# Designing a minibinder for an IS200-like transposase

The target is an IS200-like transposase from Eubacteriales, or possibly one domain of it. The site considered here spans several strands and their neighbouring loops.

Target sequence: MKIRRERHRVWSLSYHAVFVVKYRKPCITDEIADFLLDEMRHLLEGWGGELIEGKADRDHLHLLFSLPPDKELARYIGLMKQVSARQVRKKYKEQLKEYLWGDSFWTDGYYLGSTGGANLEVIEEYIKKQGQPKRKYVRKSELS

Starting binder, 72 residues: QEKLSEREIKKKAFDVFVRVLSRLMKEYDKEADDDDDDDDEEKRDKVMQKMHDIASKAMNAALEAYKKANEQ

This is the structural model for those sequences.
């Protein structure tokens, strides 16, 4: 199947990610959701990607985003979690004190799938890799 | 006739994913509620497996929506 005739389609795979708040605390207000999504947008744009859509619930965040193919997905997911957790806890520390303590915000891990139009078989592969990928993530056991 | 852009198709699939995932997580909360989150590694493994199963179901629903919207 040759759907990668154009450069933008070759590297613009879309990913669905879900980040879940530690202990599933329902602390994401509408204001915090807007802040988190804005942070994700800025990070992704800085890496050459795009936040295509985002939606929050009280205890988790859904992201539809793209990254260039030369960016290791697990690394940049980790940066998205780390930076957004730090910034949201800094800005909303008073609101979050009731729900969270220490320096965590997101639970460990993430849920990920791919919905690029180019290769539907890859989507199932990414679902299976949500915790422990086997290829480029041979160092995954070192990242946890 | 129904010429959706790739972005519109991805948005439709995303909406399905969000809806299904949220519903299944709420159902899980009603069924598997309420013990403390202790450090029991076996219990954590079961919770993580269940969350993975929920995400997989939501992704499969999104894939079906993607295929339907992208019908050629």
């Amino acid at each position: 199947m040759k759907i990668r005739r154009e450069r933008h389609r070759v590297w613009s795979l879309s990913y669905h990610a879900v980040f879940v708040v530690k202990y599933r605390k329902p602390c994401i207000t509408d204001e915090i959701a807007d802040f988190l999504l804005d942070e994700m947008r800025h990070l992704l744009e800085g890496w050459g990607g795009e936040l295509i859509e985002g939606k929050a619930d009280r205890d988790h965040l859904h992201l539809l985003f793209s990254l260039p193919p030369d960016k290791e997905l697990a690394r940049y997911i980790g940066l998205m979690k780390q930076v957004s957790a730090r910034q949201v806890r800094k800005k909303y520390k008073e609101q979050l004190k009731e729900y969270l303590w220490g320096d965590s915000f997101w639970t460990d891990g993430y849920y990920l799938g791919s919905t690029g139009g180019a290769n539907l078989e890859v989507i199932e592969e990414y679902i299976k890799k949500q915790g422990q990928p086997k290829r480029k993530y041979v160092r995954k056991s070192e990242l946890s | 006739q129904e010429k959706l852009s790739e972005r519109e198709i991805k948005k439709k699939a995303f909406d399905v994913f969000v809806r299904v995932l949220s519903r299944l997580m709420k159902e899980y909360d009603k069924e598997a509620d309420d013990d403390d989150d202790d450090d029991d590694e076996e219990k954590r493994d079961k919770v993580m497996q269940k969350m993975h199963d929920i995400a997989s179901k939501a992704m499969n629903a999104a894939l079906e929506a993607y295929k339907k919207a992208n019908e050629q």

All structures and binding outcomes here are computed, and none comes from an experiment. Each step mutates the reference, the best binder so far, which is initially the starting sequence.

## Step 1: N60D

Q: Does N60D weaken or strengthen the predicted grip?

A: Neither, so the reference stays. The mutation adds negative charge to binder helix 2, but neither version has a reliable placement on the target.

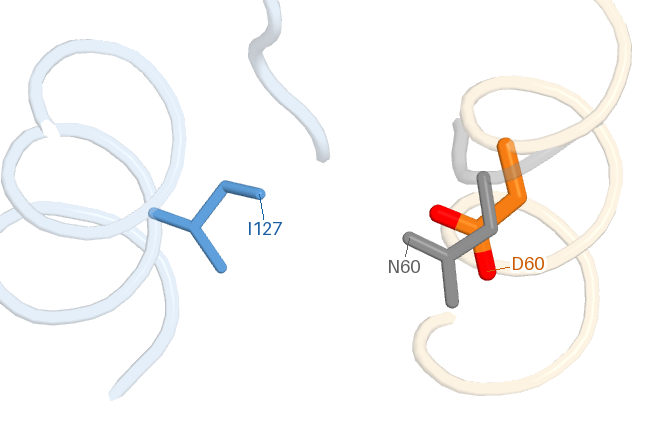
N60D near target I127, with the old side chain gray, the new one orange and target residues blue. Throughout, dashed lines are the polar contacts of just the one model drawn; some don't hold up in repeat predictions, and the text doesn't count them.

## Step 2: H52N

Q: Does H52N leave predicted binding better or worse?

A: About equal, and it is not kept. With a smaller polar side chain in helix 2, the binder still finds no convincing position.

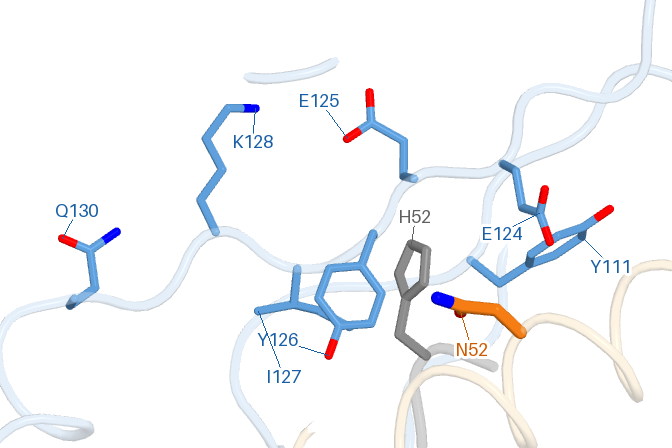
H52N with target residues including Y111, Y126 and I127.

## Step 3: E6Y, K11P and F14N

Q: Do these mutations predict a better, worse or equivalent binder?

A: Worse, so they are dropped. Proline may disrupt helix 1, but with three changes and no dependable pose, the cause is unclear.

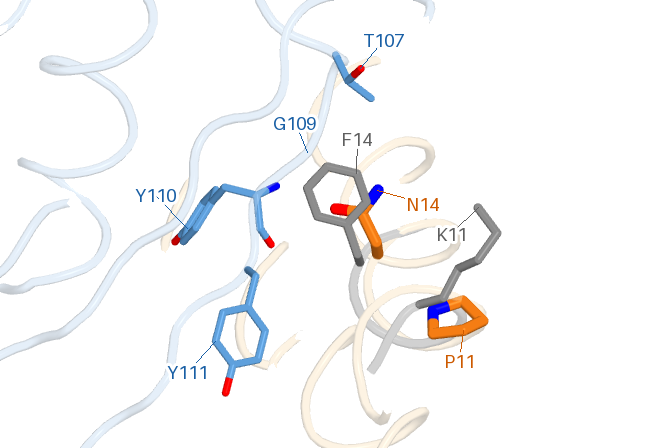
F14N and K11P near target T107, G109, Y110 and Y111, with the old binder overlaid on the new pose.

## Step 4: S22D

Q: Is S22D expected to loosen or tighten the grip?

A: Tighten it, giving a new reference. The previously unplaced binder now docks, with D22 in helix 1 hydrogen bonding to target H60 and H62. A carboxylate suits histidine donors, which may outweigh repulsion from nearby target D57.

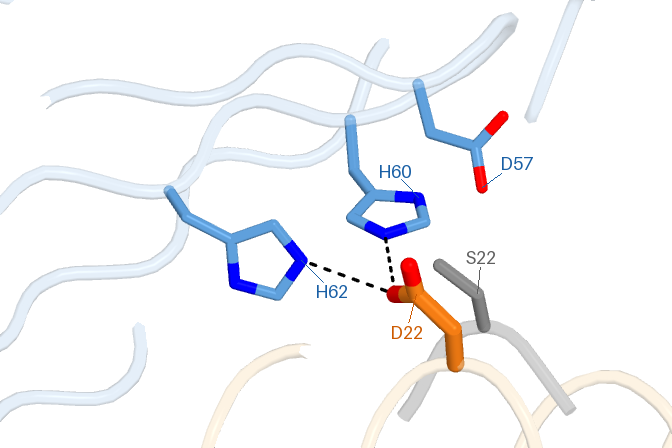
S22D with target D57, H60 and H62.

## Step 5: H52F

Q: Is modelled binding better or worse with H52F?

A: Far better, and this becomes the reference. Binder H52 rests against target I127, whereas F52, in a shifted pose, lies against target H16, V18, Y111, L112 and G113. A nonpolar ring plausibly suits this strand surface better than a polar one. Binder R7 also reaches target I52, while binder F14, A55 and M59 give up earlier contacts.

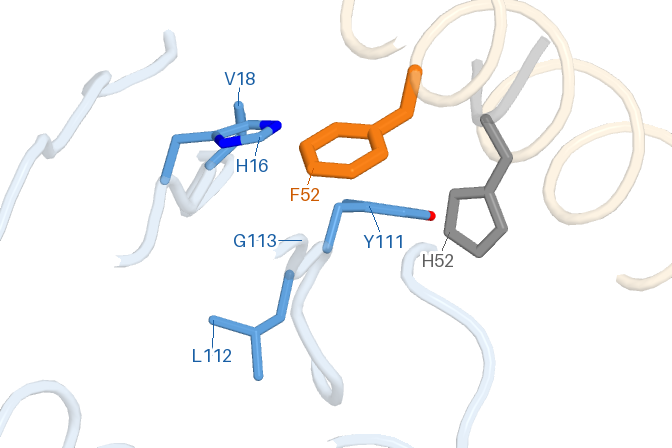
H52F with target H16, V18, Y111, L112 and G113, with the old binder overlaid on the new pose.

## Step 6: L21R

Q: How does L21R rate in prediction: better, worse or equivalent?

A: Equivalent, so leucine stays in helix 1. Both side chains touch target H62, and arginine adds target V18. Its long carbon stem can probably stand in for leucine.

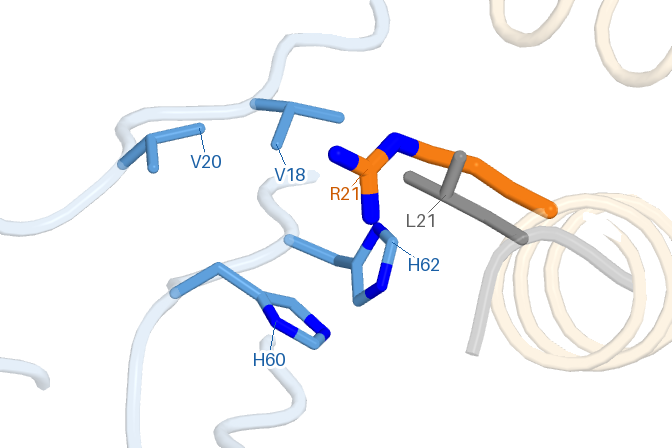
L21R with target V18, V20, H60 and H62.

## Step 7: M48N

Q: Does M48N weaken or strengthen the computed grip?

A: It weakens it greatly and is discarded. M48 in helix 2 leans on target Y111, but the shorter, polar asparagine only grazes target T107. The binder shifts, separating its E6, K11 and F52 from target W11, I52 and V18, respectively. Methionine's nonpolar reach seems to steady the whole arrangement.

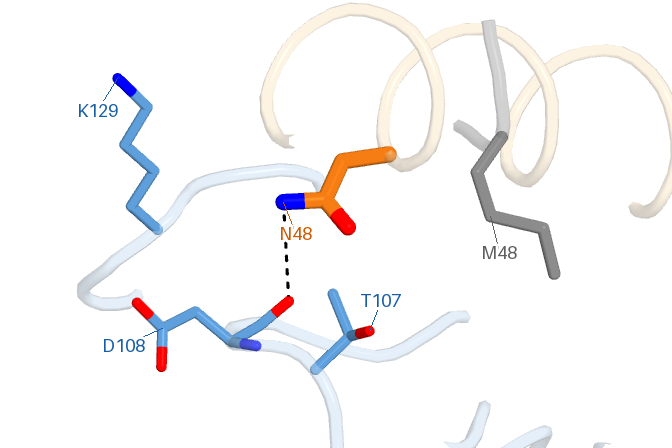
M48N with target T107, D108 and K129, with the old binder overlaid on the new pose.

## Step 8: E31M, D33A and K57A

Q: Do these mutations leave predicted binding better or worse?

A: Better, and all three enter the reference. They remove charges from helix 1, the connecting loop and helix 2, respectively. The pose moves, but none of these positions holds a lasting target contact before or after. Contacts do not explain the gain, and no single mutation can take credit.

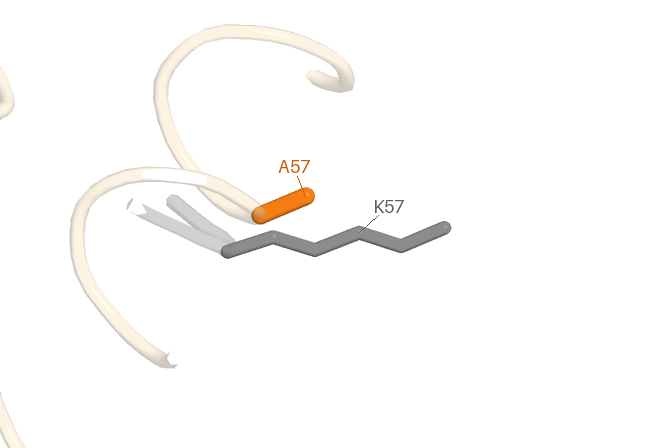
K57A, with no target residue close enough to draw.

## Step 9: E6K, R7L and D45N

Q: Is this binder predicted to be better, worse or equivalent?

A: Far worse, so the reference stands. Binder E6 sits against target W11 and hydrogen bonds to target S12, while K6 does neither. Binder L7 still touches target I52 but cannot form arginine's salt bridge with target E50. Binder N45 loses aspartate's hydrogen bond to target Y111. The pose shifts, and the blame cannot be divided.

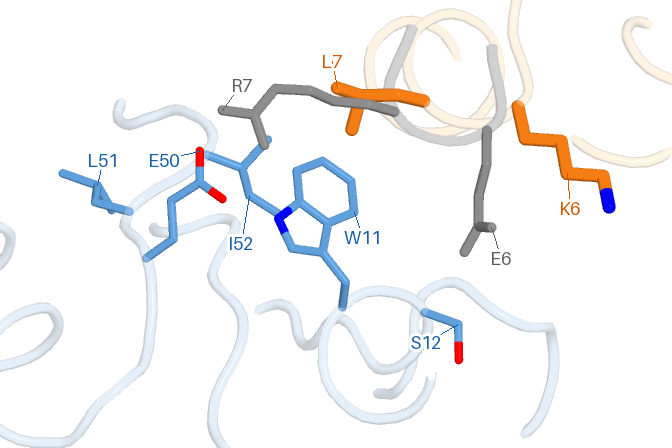
R7L and E6K with target W11, S12, E50, L51 and I52.

## Step 10: E6R

Q: Does E6R alone weaken or strengthen the predicted grip?

A: It weakens it and is not kept. Arginine gives up target W11 and S12 and merely brushes target G117. The binder moves, breaking the salt bridge from its K11 to target E53. Both positive replacements lose the S12 bonds, suggesting that position 6 needs a hydrogen bond acceptor.

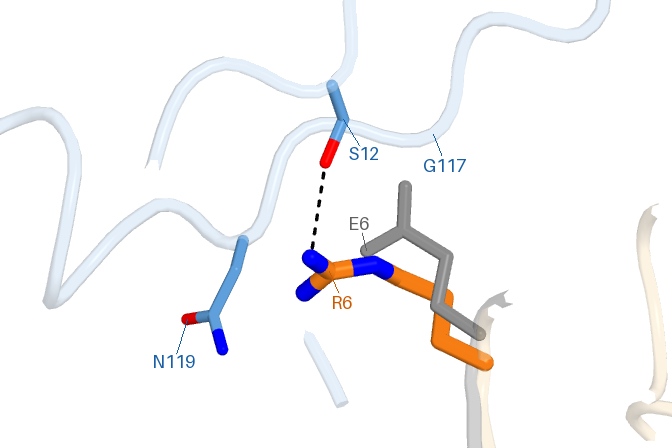
E6R with target S12, G117 and N119, with the old binder overlaid on the new pose.

## Step 11: D45Q

Q: Is binding expected to be better or worse with D45Q?

A: About equal, so aspartate stays in helix 2. Glutamine trades the hydrogen bond to target Y111 for glancing contact with target T107, D108 and Y111. That bond appears dispensable.

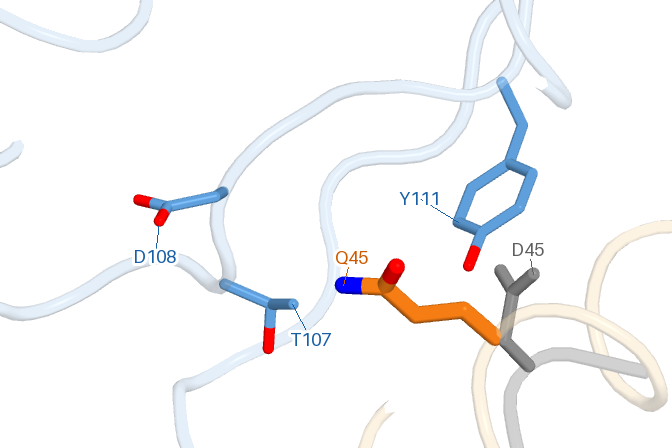
D45Q with target T107, D108 and Y111.

## Step 12: F17H

Q: Does F17H give a better, worse or equivalent binder in the model?

A: Equivalent, and the reference is unchanged. F17 in helix 1 touches target H16 and V18, while histidine retains only H16. A smaller, more polar ring seems sufficient.

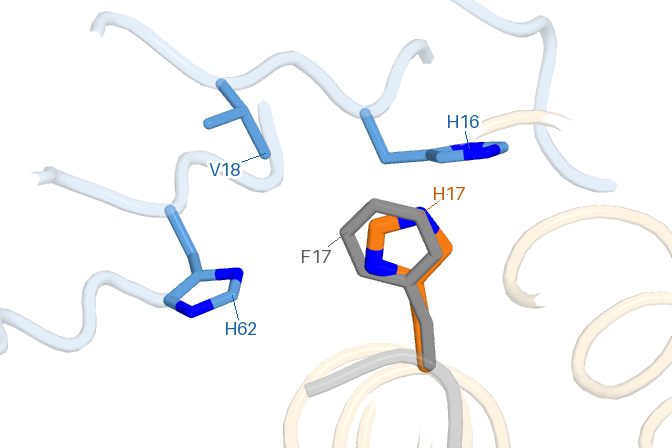
F17H with target H16, V18 and H62.

## Step 13: D15S, L21K and F52M

Q: Do these mutations loosen or tighten the predicted grip?

A: They loosen it greatly and are dropped. Binder S15 loses a faint contact with target K55, and K21, like leucine, touches target H62. Binder M52 reaches only target Y110 and Y111, leaving much of the ring's patch as the pose shifts. Losing the ring is the likeliest cause, though it is not tested alone.

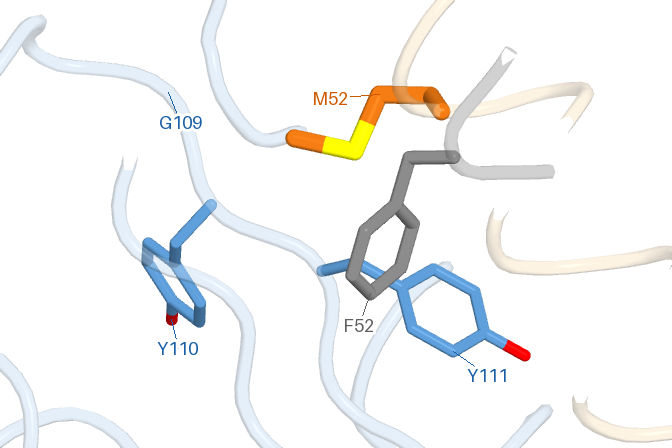
F52M with target G109, Y110 and Y111, with the old binder overlaid on the new pose.

## Step 14: F14Y, K26R and F52Y

Q: Do these mutations leave computed binding better or worse?

A: Far worse, so none is kept. Binder Y14 retains most of phenylalanine's neighbours and hydrogen bonds to the backbone of target H62 and L63, but leaves target E53. Binder Y52 keeps only target V18 and Y111. Binder R26 skims target D57, where lysine has no steady partner. The added hydroxyls may fit poorly, but their effects cannot be separated.

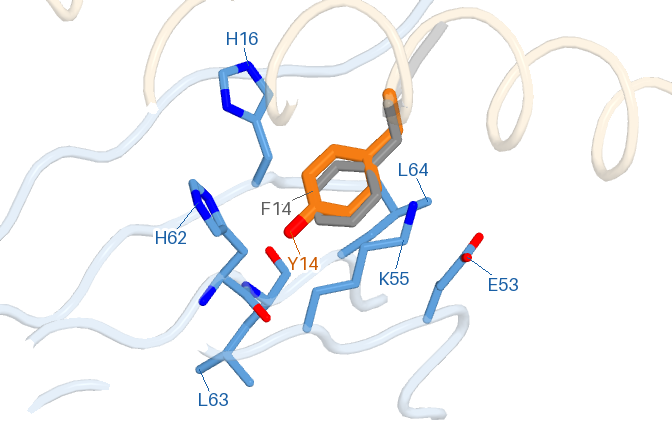
F14Y with target H16, E53, K55, H62, L63 and L64.

## Step 15: K11Y, F14W and M48A

Q: Is the prediction for this combination better, worse or equivalent?

A: Far worse, and it is set aside. Binder Y11 loses lysine's salt bridge to target E53 and its contact with target I52. The bulkier W14 spreads onto target G54 and K55 but leaves target L63, while binder A48 scarcely reaches target Y111. The pose shifts, and any of these changes could contribute.

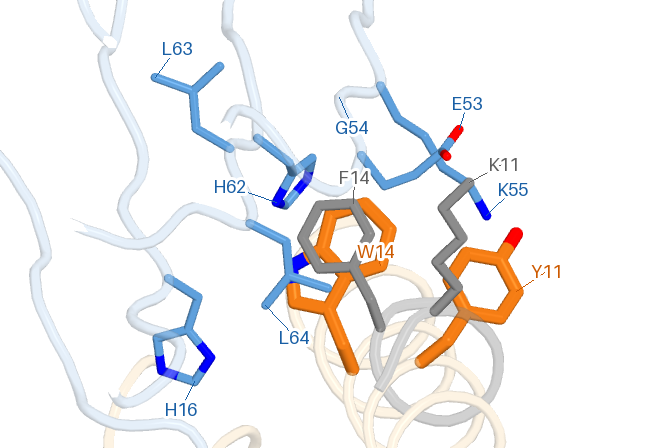
F14W and K11Y with target H16, E53, G54, K55, H62, L63 and L64.

## Step 16: S56A

Q: Does S56A weaken or strengthen the modelled grip?

A: It weakens it, so serine stays. S56 in helix 2 hydrogen bonds to target H16. Alanine lacks the hydroxyl and meets target Y111 instead, in a shifted pose that also parts binder K11 from target E53. The serine bond probably helps align the binder.

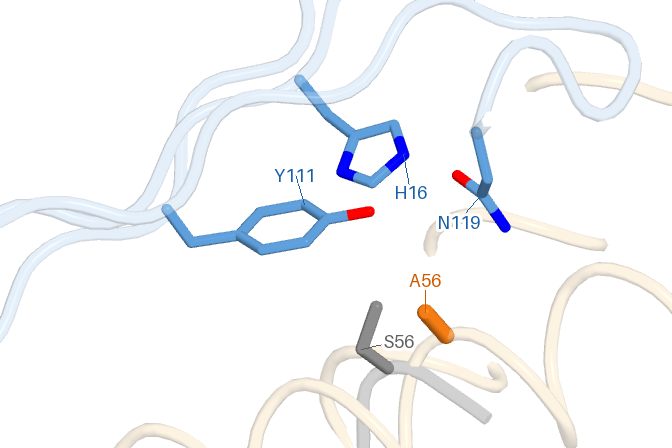
S56A with target H16, Y111 and N119, with the old binder overlaid on the new pose.

## Step 17: N60D

Q: With the binder now docked, does N60D make predicted binding better or worse?

A: Neither, and the reference holds. Asparagine only just reaches target S114 and aspartate has no steady partner, so this position appears peripheral.

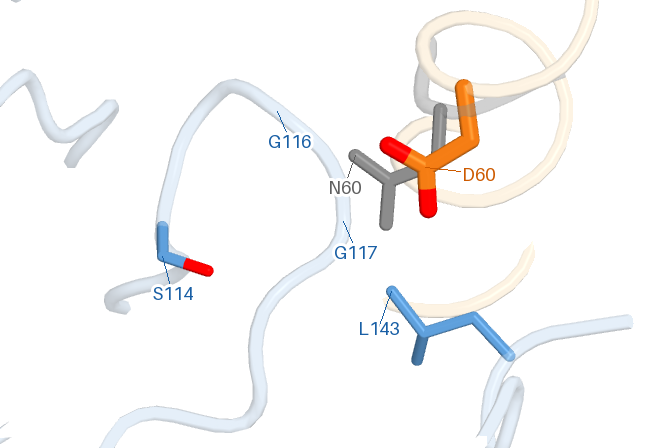
N60D with target S114, G116, G117 and L143.

## The overall best design

The binder from step 8 carries S22D, E31M, D33A, H52F and K57A. It is predicted to bind far better than the start, with a confidently modelled interface.

Final sequence: QEKLSEREIKKKAFDVFVRVLDRLMKEYDKMAADDDDDDDEEKRDKVMQKMFDIASAAMNAALEAYKKANEQ

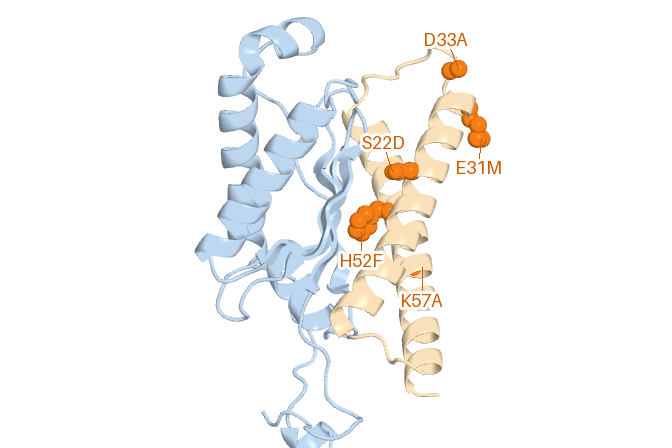
The final complex, with the target pale blue, the binder pale orange and side chains that differ from the start as orange spheres.

## What this target wants

The predictions favor a nonpolar centre on the target's strands. Binder F52 covers target H16, V18 and Y111 through G113, binder M48 supports target Y111, and binder F14 lies among target H16, E53 and H62 through L64.

Around this centre, they favor matched polar groups: binder D22 for target H60 and H62, S56 for target H16, and E6 for target S12. Binder R7 and K11 form salt bridges with target E50 and E53, though neither is tested alone. Binder positions 17, 21, 45 and 60 tolerate the single replacements tried.

The predictions argue against positive charge at binder position 6, a short polar side chain at 48 and removing the hydroxyl at 56. They also caution against replacing F14 or F52, even with another aromatic residue, although that evidence comes from combined mutations.